# Side chains at the interface of a minibinder and a Megasphaera helix-turn-helix protein

Target, a sigma factor-like helix-turn-helix DNA-binding protein from Megasphaera (possibly one domain of it): MTSKEYLHKVWMAPIRLKELEQEEQDIKEDILHLSATDYSVPRVSGGGCGGDTSDKIVRYMDARDKATTEWDYWINLRIQCREIIMGISCGDDTEIFQTVLKYRYLGHMQWEEIAVRMGYSYRRVTQIHGKALRAFEKSFERFPIISYG

Starting design, an 84-residue minibinder: SFFKELEEALQPLVLYLDEEEEEEIMDRYEEGRRARNPERLLRAVIREAYRRARRNGERSPNGGEIVEEAYRLAMEVLRRRRAQ

Co-folded model of the target and the binder:
Amino acid sequence: MTSKEYLHKVWMAPIRLKELEQEEQDIKEDILHLSATDYSVPRVSGGGCGGDTSDKIVRYMDARDKATTEWDYWINLRIQCREIIMGISCGDDTEIFQTVLKYRYLGHMQWEEIAVRMGYSYRRVTQIHGKALRAFEKSFERFPIISYG
Amino acid sequence: SFFKELEEALQPLVLYLDEEEEEEIMDRYEEGRRARNPERLLRAVIREAYRRARRNGERSPNGGEIVEEAYRLAMEVLRRRRAQ
């Protein structure tokens, strides 16, 4: 995985985390509706209810465990990204590079907002960003790749 | 909003530009977003960004796919604005 592919994943992480939250909520609502239905229509001939309910609970627990694993992956990518950024060492430019990268990739800020916050022109921020990406790549090479799985 | 969605879709293209390309493209993007008819100008900027990023992305295992998807999403954002 290249540093560019890694930063792309970090950029996508908030979207993926939000999708996971919605997916888990949807599964919860499905199970809640199924349980309410089981109580509301108790006309199933005897003995059949326990098996079906147990299967649905197992499916929910499996979906929850997968979501937790994926959630941890995206969270750990962001945590590691902060560590890689803090590992940048470029003399006097270190703090400036770290700030642009944190604002953009961890803060998800638009370029105009970054410029206003740092007191730079739009052009200056994009110049800094290009150099910061090279510094990030060097730091990235010192870190193990987080695997999903 | 249109400009936020477009900047978000554009981000993976920016990752695959070199320093000079990024500076030039992002200057033109800023000018285009401030123009009286930004959609036409920004479409041209994004097409040029795609051309350059595609060339750079071919040197990366997944760069081509990332660049193609970013371009598709950006063009969809532009298309939706025109339909409004």
């Amino acid at each position: 995985m290249t540093s560019k592919e890694y930063l792309h994943k970090v950029w996508m992480a908030p979207i993926r985390l939000k999708e996971l939250e919605q997916e888990e909520q949807d599964i919860k609502e499905d199970i809640l509706h199924l349980s309410a239905t089981d109580y509301s229509v108790p006309r199933v001939s005897g003995g059949g209810c326990g098996g079906d309910t147990s299967d649905k609970i197992v499916r929910y627990m499996d979906a929850r465990d997968k979501a937790t694993t994926e959630w941890d992956y995206w969270i750990n990518l962001r945590i590691q990204c902060r560590e890689i950024i803090m590992g940048i060492s470029c003399g006097d430019d270190t703090e400036i590079f770290q700030t642009v990268l944190k604002y953009r990739y961890l803060g998800h800020m638009q370029w105009e907002e970054i410029a206003v916050r740092m007191g730079y022109s739009y052009r200056r921020v994009t110049q800094i960003h290009g150099k910061a990406l090279r510094a990030f790549e060097k730091s990235f090479e010192r870190f193990p790749i987080i695997s999903y799985g | 909003s249109f400009f936020k969605e477009l900047e978000e879709a554009l981000q993976p293209l920016v990752l695959y530009l070199d320093e000079e390309e990024e500076e030039e493209i992002m200057d033109r993007y800023e000018e285009g977003r401030r123009a009286r008819n930004p959609e036409r100008l920004l479409r041209a900027v994004i097409r040029e960004a795609y051309r350059r990023a595609r060339r750079n992305g071919e040197r990366s295992p997944n760069g081509g796919e990332i660049v193609e998807e970013a371009y598709r999403l950006a063009m969809e954002v532009l298309r939706r604005r025109r339909a409004q």

The site was mostly helical. The binder's helix 1 lay against target K4, H8, W11, R104 and Y105, while its helix 2 ran past target E112 and the stretch from Y122 to R134. A binder loop and helix 4 reached target E5 and H8.

All structures and binding effects here were computed, and none was measured. Each step mutated the parent, meaning the best design up to that point.

## 1. K4E+E8R+I66V

Binder K4 grazed target Q110, binder E8 packed on target W11 and hydrogen-bonded to H108, and binder I66 rested on target H8. Predicted binding was much weaker, with no reliable pose. Reversing two charges on helix 1 may have upset its fit, though the smaller valine could also have contributed.

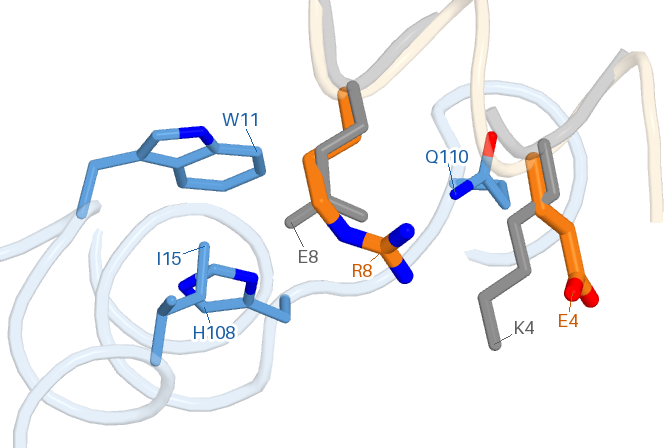
E8R and K4E near target W11, I15, H108 and Q110, with old side chains in gray, new ones in orange and target residues in blue. Here and below, any dashes link polar atoms that lie close in one sampled model; the text follows the consensus of the predictions, so the two can differ.

## 2. F3L+P12M+Y16G

On helix 1, F3 brushed target Q110, P12 sat against target H8 and Y16 against target K4. The combination was predicted to be very harmful, and the binder could not be placed with confidence. Glycine removes a packing surface and loosens helices, while methionine may have been too long for the proline's spot.

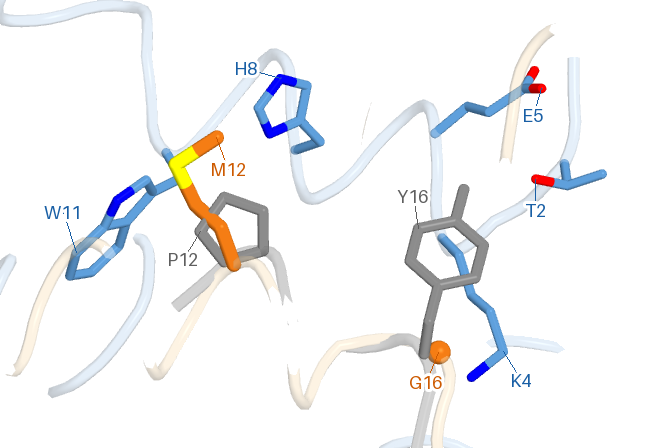
Y16G and P12M, overlaid on the parent's pose, near target T2, K4, E5, H8 and W11.

## 3. E30H+L73R

Binder E30 packed on target Y122, and L73, on helix 4, had no steady target contact. Predicted binding weakened. H30 kept the Y122 contact and both packed on and hydrogen-bonded to target E112, but binder R34 lost its salt bridge to E112. Binder R73 only skimmed target M12 and I15. The lost bridge, or a charge replacing leucine, may have outweighed the histidine's new contacts.

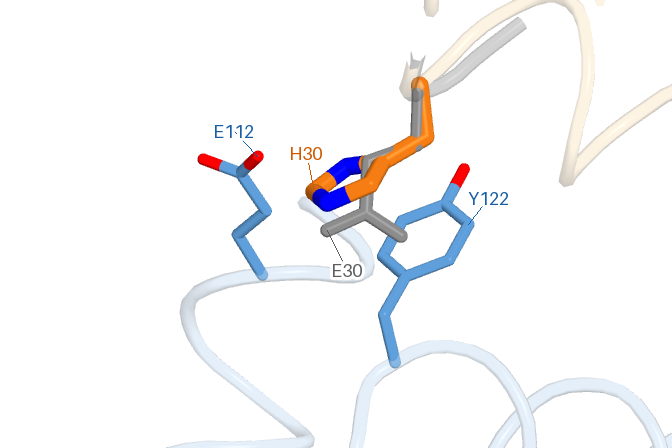
E30H beside target E112 and Y122.

## 4. E19D+M26H

Binder E19 formed a salt bridge with target R134 and packed on G130 and K131, while binder M26 lay on target Y122 and T126. No dependable pose emerged, and predicted binding was far weaker. Aspartate may have fallen short of the arginine, and histidine may have fitted poorly where flexible methionine had been.

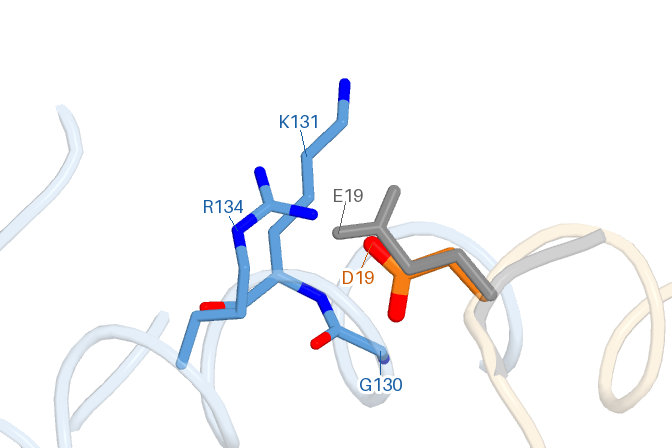
E19D, overlaid on the parent's pose, near target G130, K131 and R134.

## 5. F3Q+E23Q+R33Q

Binder F3 touched target Q110 lightly. Binder E23 paired with target R123 and hydrogen-bonded to Q127, and binder R33 paired with target E112. The three glutamines were predicted to do considerable harm, leaving the complex uncertain. Neutral amides cannot form salt bridges, and losing F3 may also have disturbed the binder's own packing.

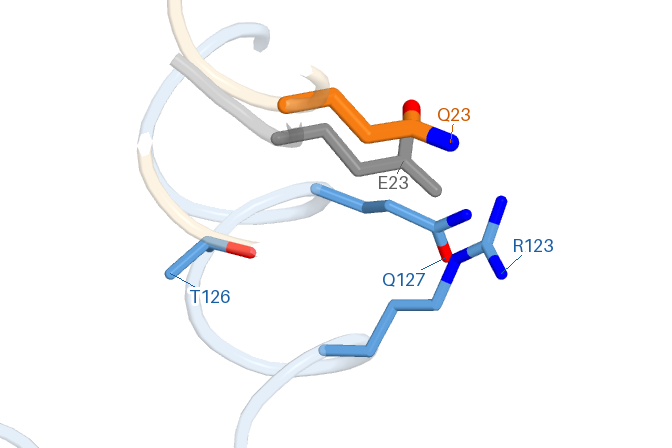
E23Q near target R123, T126 and Q127.

## 6. E7D+E22T+R40A

Binder E7 formed a salt bridge with target R104, packed on Q110 and W111, and hydrogen-bonded to the W111 backbone. Binder E22 hydrogen-bonded to target H129, and binder R40 had no steady partner. Predicted binding was stronger, and this variant became the parent.

D7 kept R104 and Q110 but let go of W111, and neither T22 nor A40 held the target. Binder M26 gained a backbone hydrogen bond to target Y122 and binder R33 packed on target E112, while binder E23 lost its bonds to target R123 and Q127. The binder may have settled slightly differently, but the contacts do not clearly explain the gain or single out a mutation.

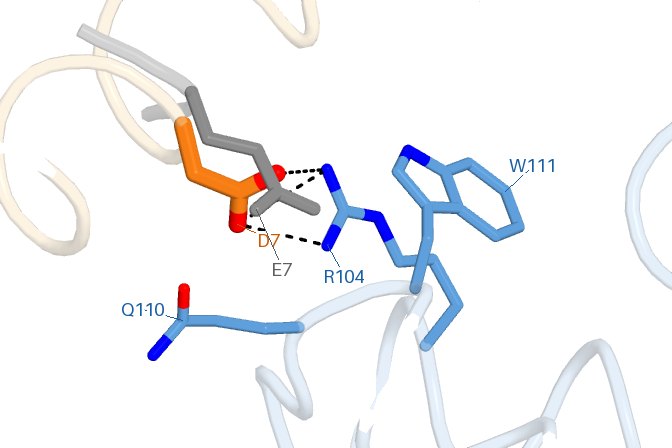
E7D beside target R104, Q110 and W111.

## 7. K4Q+D7L+E23N

In the new parent, binder K4 hydrogen-bonded to the backbone of target H108, D7 paired with target R104, and E23 packed on target Q127. Predicted binding fell sharply, and no trustworthy pose remained. Leucine cannot offer R104 a counter-charge, which is one plausible cause among the three changes.

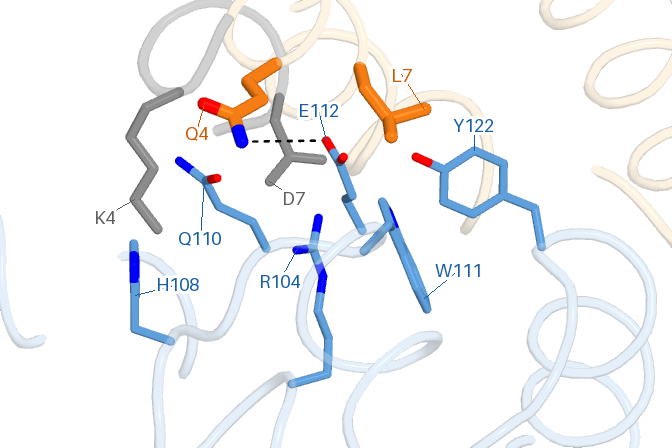
D7L and K4Q near target R104, H108, Q110, W111, E112 and Y122.

## 8. P12S+N62E

Binder P12 packed on target H8, and loop residue N62 hydrogen-bonded to target E5. This pair was predicted to be very harmful, with the binder's placement unresolved. A glutamate at 62 would probably repel E5, and serine would offer H8 less nonpolar surface.

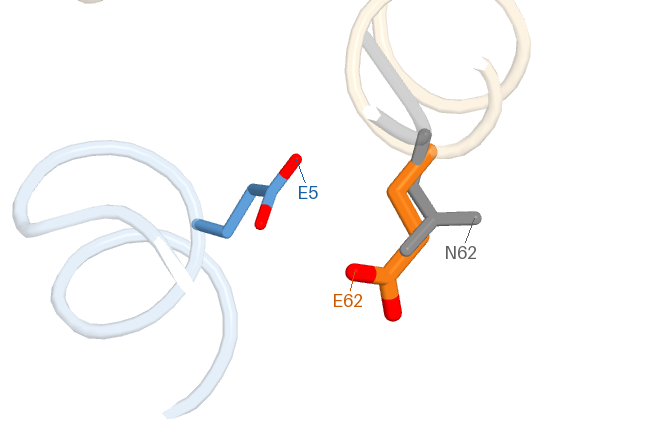
N62E beside target E5.

## 9. Y16E+E19D

Binder Y16 lay against target K4, and binder E19 bridged to target R134. The result was much weaker predicted binding, without a credible pose. Any attraction between the new glutamate and K4 was evidently not enough. As in step 4, E19D had a companion, so its shorter reach remained only a suspect.

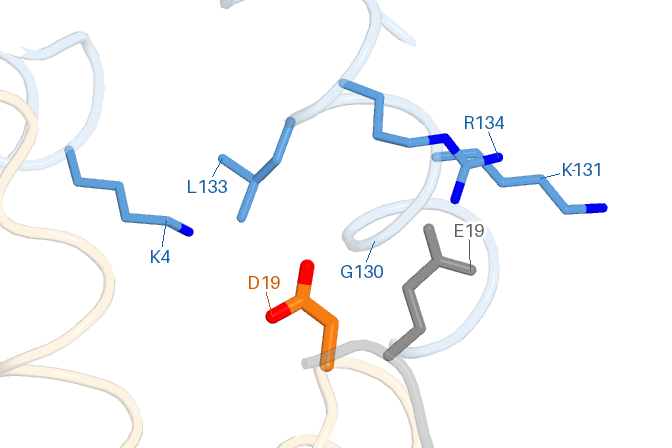
E19D, overlaid on the parent's pose, near target K4, G130, K131, L133 and R134.

## 10. E8D+E19V

Binder E8 packed on target W11 and made a backbone hydrogen bond with it, while binder E19 touched target G130 and paired with R134. The mutations were predicted to be harmful. D8 kept the W11 contacts, and V19 still touched G130 but could not bridge to R134. Binder M26 also lost its backbone bond to target Y122. The missing salt bridge was a likely contributor.

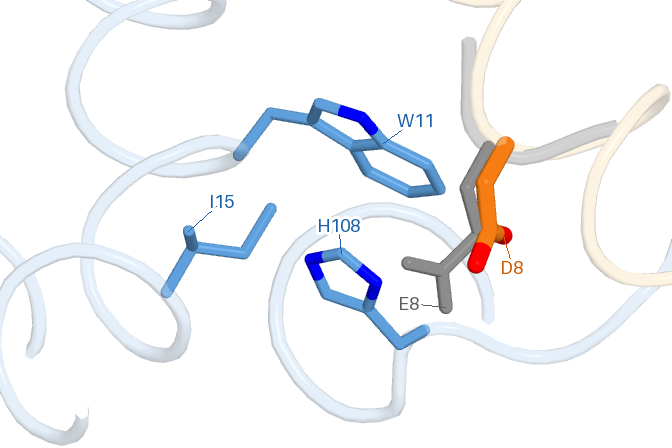
E8D near target W11, I15 and H108.

## 11. Y29D+S60R+I66Q

Binder Y29 and S60 had only glancing contacts with target Y122 and T2, respectively, and binder I66 packed on target H8. Predicted binding was far weaker, and the pose was unreliable. Polar replacements for tyrosine and isoleucine may have cost packing inside the binder as well as against the target.

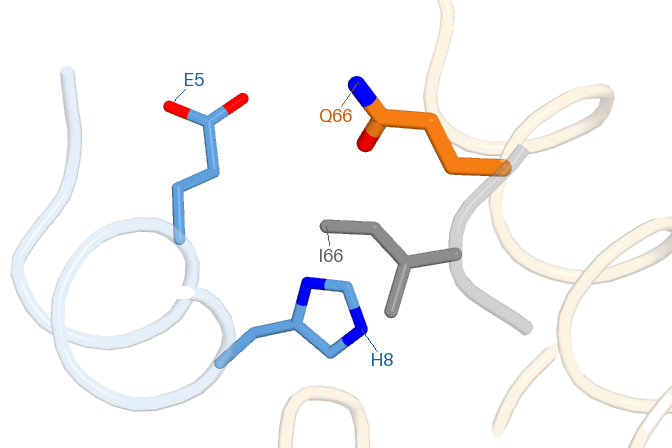
I66Q, overlaid on the parent's pose, near target E5 and H8.

## 12. Y16R+S60H

Binder Y16 covered target K4, while S60 just reached target T2. A large loss of binding was predicted, with no well-defined complex. Arginine would bring a positive charge up to the lysine, and histidine may have crowded the binder's loop.

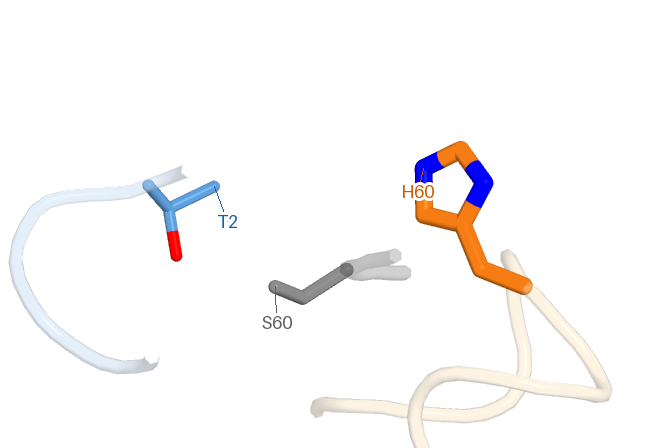
S60H, overlaid on the parent's pose, near target T2.

## 13. D7L+Y16W+E23Q

The original binder residues met target R104 and Q110 (D7), K4 (Y16) and Q127 (E23). Together the replacements were predicted to be severely harmful, and no confident placement was found. D7L again removed the partner of R104. Because it came along, this step could not show whether tryptophan alone would suit position 16.

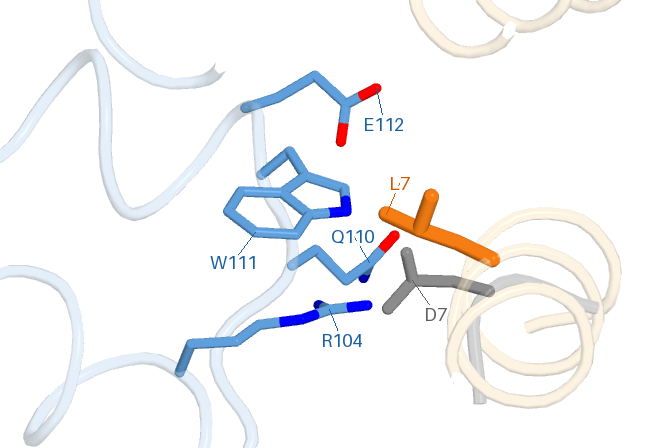
D7L, overlaid on the parent's pose, near target R104, Q110, W111 and E112.

## 14. P12A+L15A+M26K

Binder P12 touched target H8, and binder L15 nestled among target L7, H8 and Y105. Binder M26 packed on target W111, Y122 and T126. Predicted binding became much weaker, and the pose was no longer dependable. The alanines probably left gaps under helix 1, while lysine put a charge against an aromatic patch.

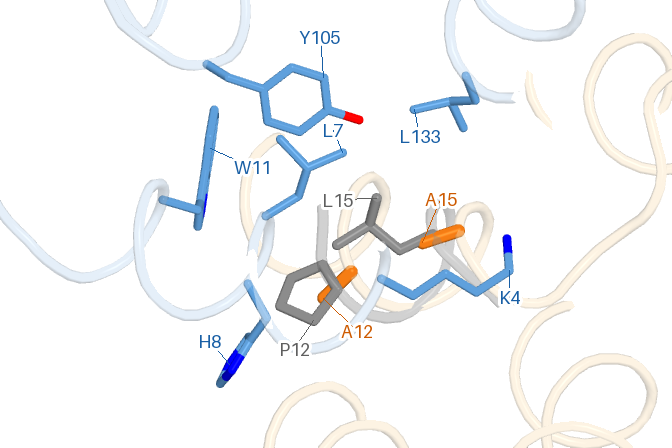
L15A and P12A, overlaid on the parent's pose, near target K4, L7, H8, W11, Y105 and L133.

## 15. E8K+E48M

Binder E8 rested on target W11, and E48, on helix 3, made no lasting target contact. The pair was predicted to be very harmful. K8 retained the packing and backbone bond with W11, M48 stayed clear of the target, and binder N62 lost its hydrogen bond to target E5. These small changes do not account for so large a loss, although step 1 had also placed a positive charge at 8.

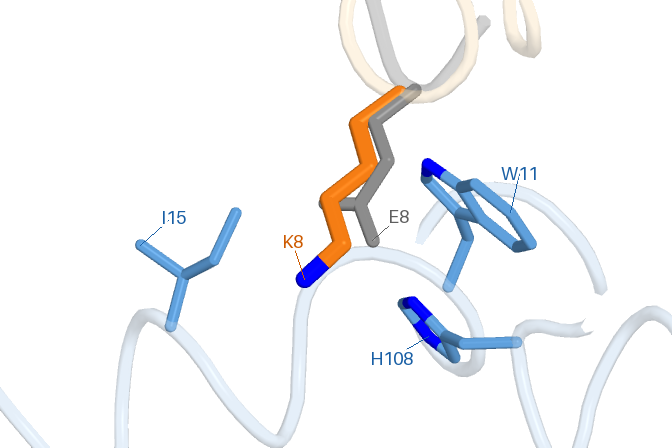
E8K near target W11, I15 and H108.

## 16. E8A+Q11D

Binder E8 and Q11 both packed on target W11, and Q11 also packed on Y105 and hydrogen-bonded to R104 and Y105. Predicted binding dropped steeply. A8 still touched W11 but lost the backbone bond. D11 gave up W11 and Y105 for a salt bridge with target R104 and a hydrogen bond to W111.

Binder D7 lost its own bridge to R104 and binder Y16 left target K4, though binder E23 regained target R123. The two aspartates may have competed for one arginine while the aromatic packing thinned.

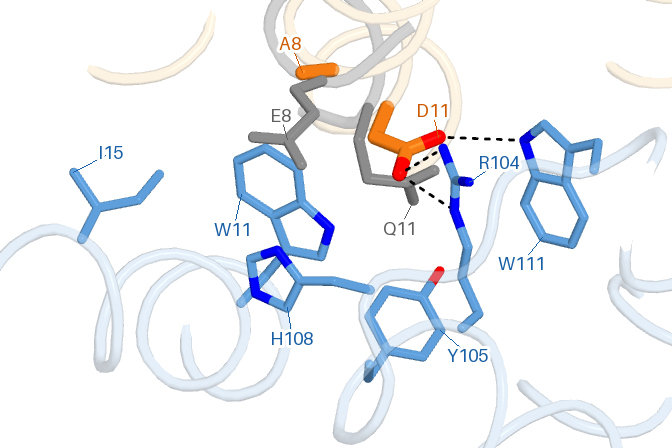
Q11D and E8A near target W11, I15, R104, Y105, H108 and W111.

## 17. E8I+E30H

Binder E8 lay on target W11, and binder E30 packed on target Y122, close to the like charge of E112. This combination was predicted to be helpful and was kept. I8 preserved the W11 contacts with a nonpolar side chain. H30 packed on Y122 and E112 and hydrogen-bonded to E112, and binder R33 gained a hydrogen bond to target Q110.

Isoleucine probably suited the indole ring, and histidine plausibly relieved repulsion. Neither can take sole credit, since E30H had also appeared in the weaker variant of step 3, with a different parent and companion.

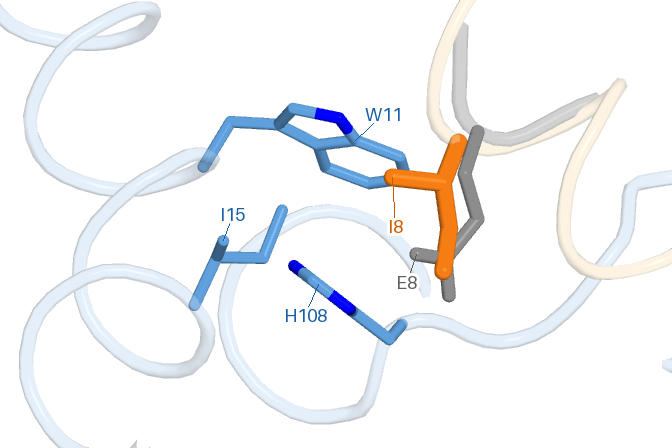
E8I near target W11, I15 and H108.

## The final design

The best design carried E7D+E8I+E22T+E30H+R40A, from steps 6 and 17. Its predicted binding was much stronger than that of the start, and its interface was modelled with confidence.

Final sequence: SFFKELDIALQPLVLYLDEEETEEIMDRYHEGRRARNPEALLRAVIREAYRRARRNGERSPNGGEIVEEAYRLAMEVLRRRRAQ

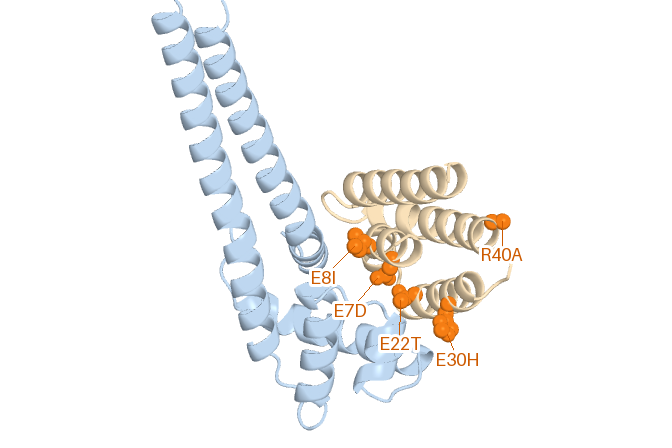
The final complex, with the target in pale blue, the binder in pale orange and the side chains that differ from the start as orange spheres.

## What this target wants

Every step combined mutations, so preferences at single positions are inferences. On helix 1, the predictions favor close packing: isoleucine at 8 against target W11, P12 and L15 around target H8, and Y16 over target K4. Binder Q11 supplies both packing and hydrogen bonds at target Y105, next to an acid at 7 that pairs with target R104.

On helix 2, they favor glutamate at 19 for target R134, methionine at 26 for target W111, Y122 and T126, and H30 and R33 facing target E112. Binder D27 kept its bridge to target R123 but was never varied. Binder N62 and I66 complete the interface at target E5 and H8, whereas positions 22 and 40 needed no steady target contact.

The predictions argue against a positive charge at binder position 8, an acid at 11 or 62, loss of the acid at 7, and a shorter side chain at 19. They also disfavor shrinking L15 or putting polar groups in place of M26 and I66.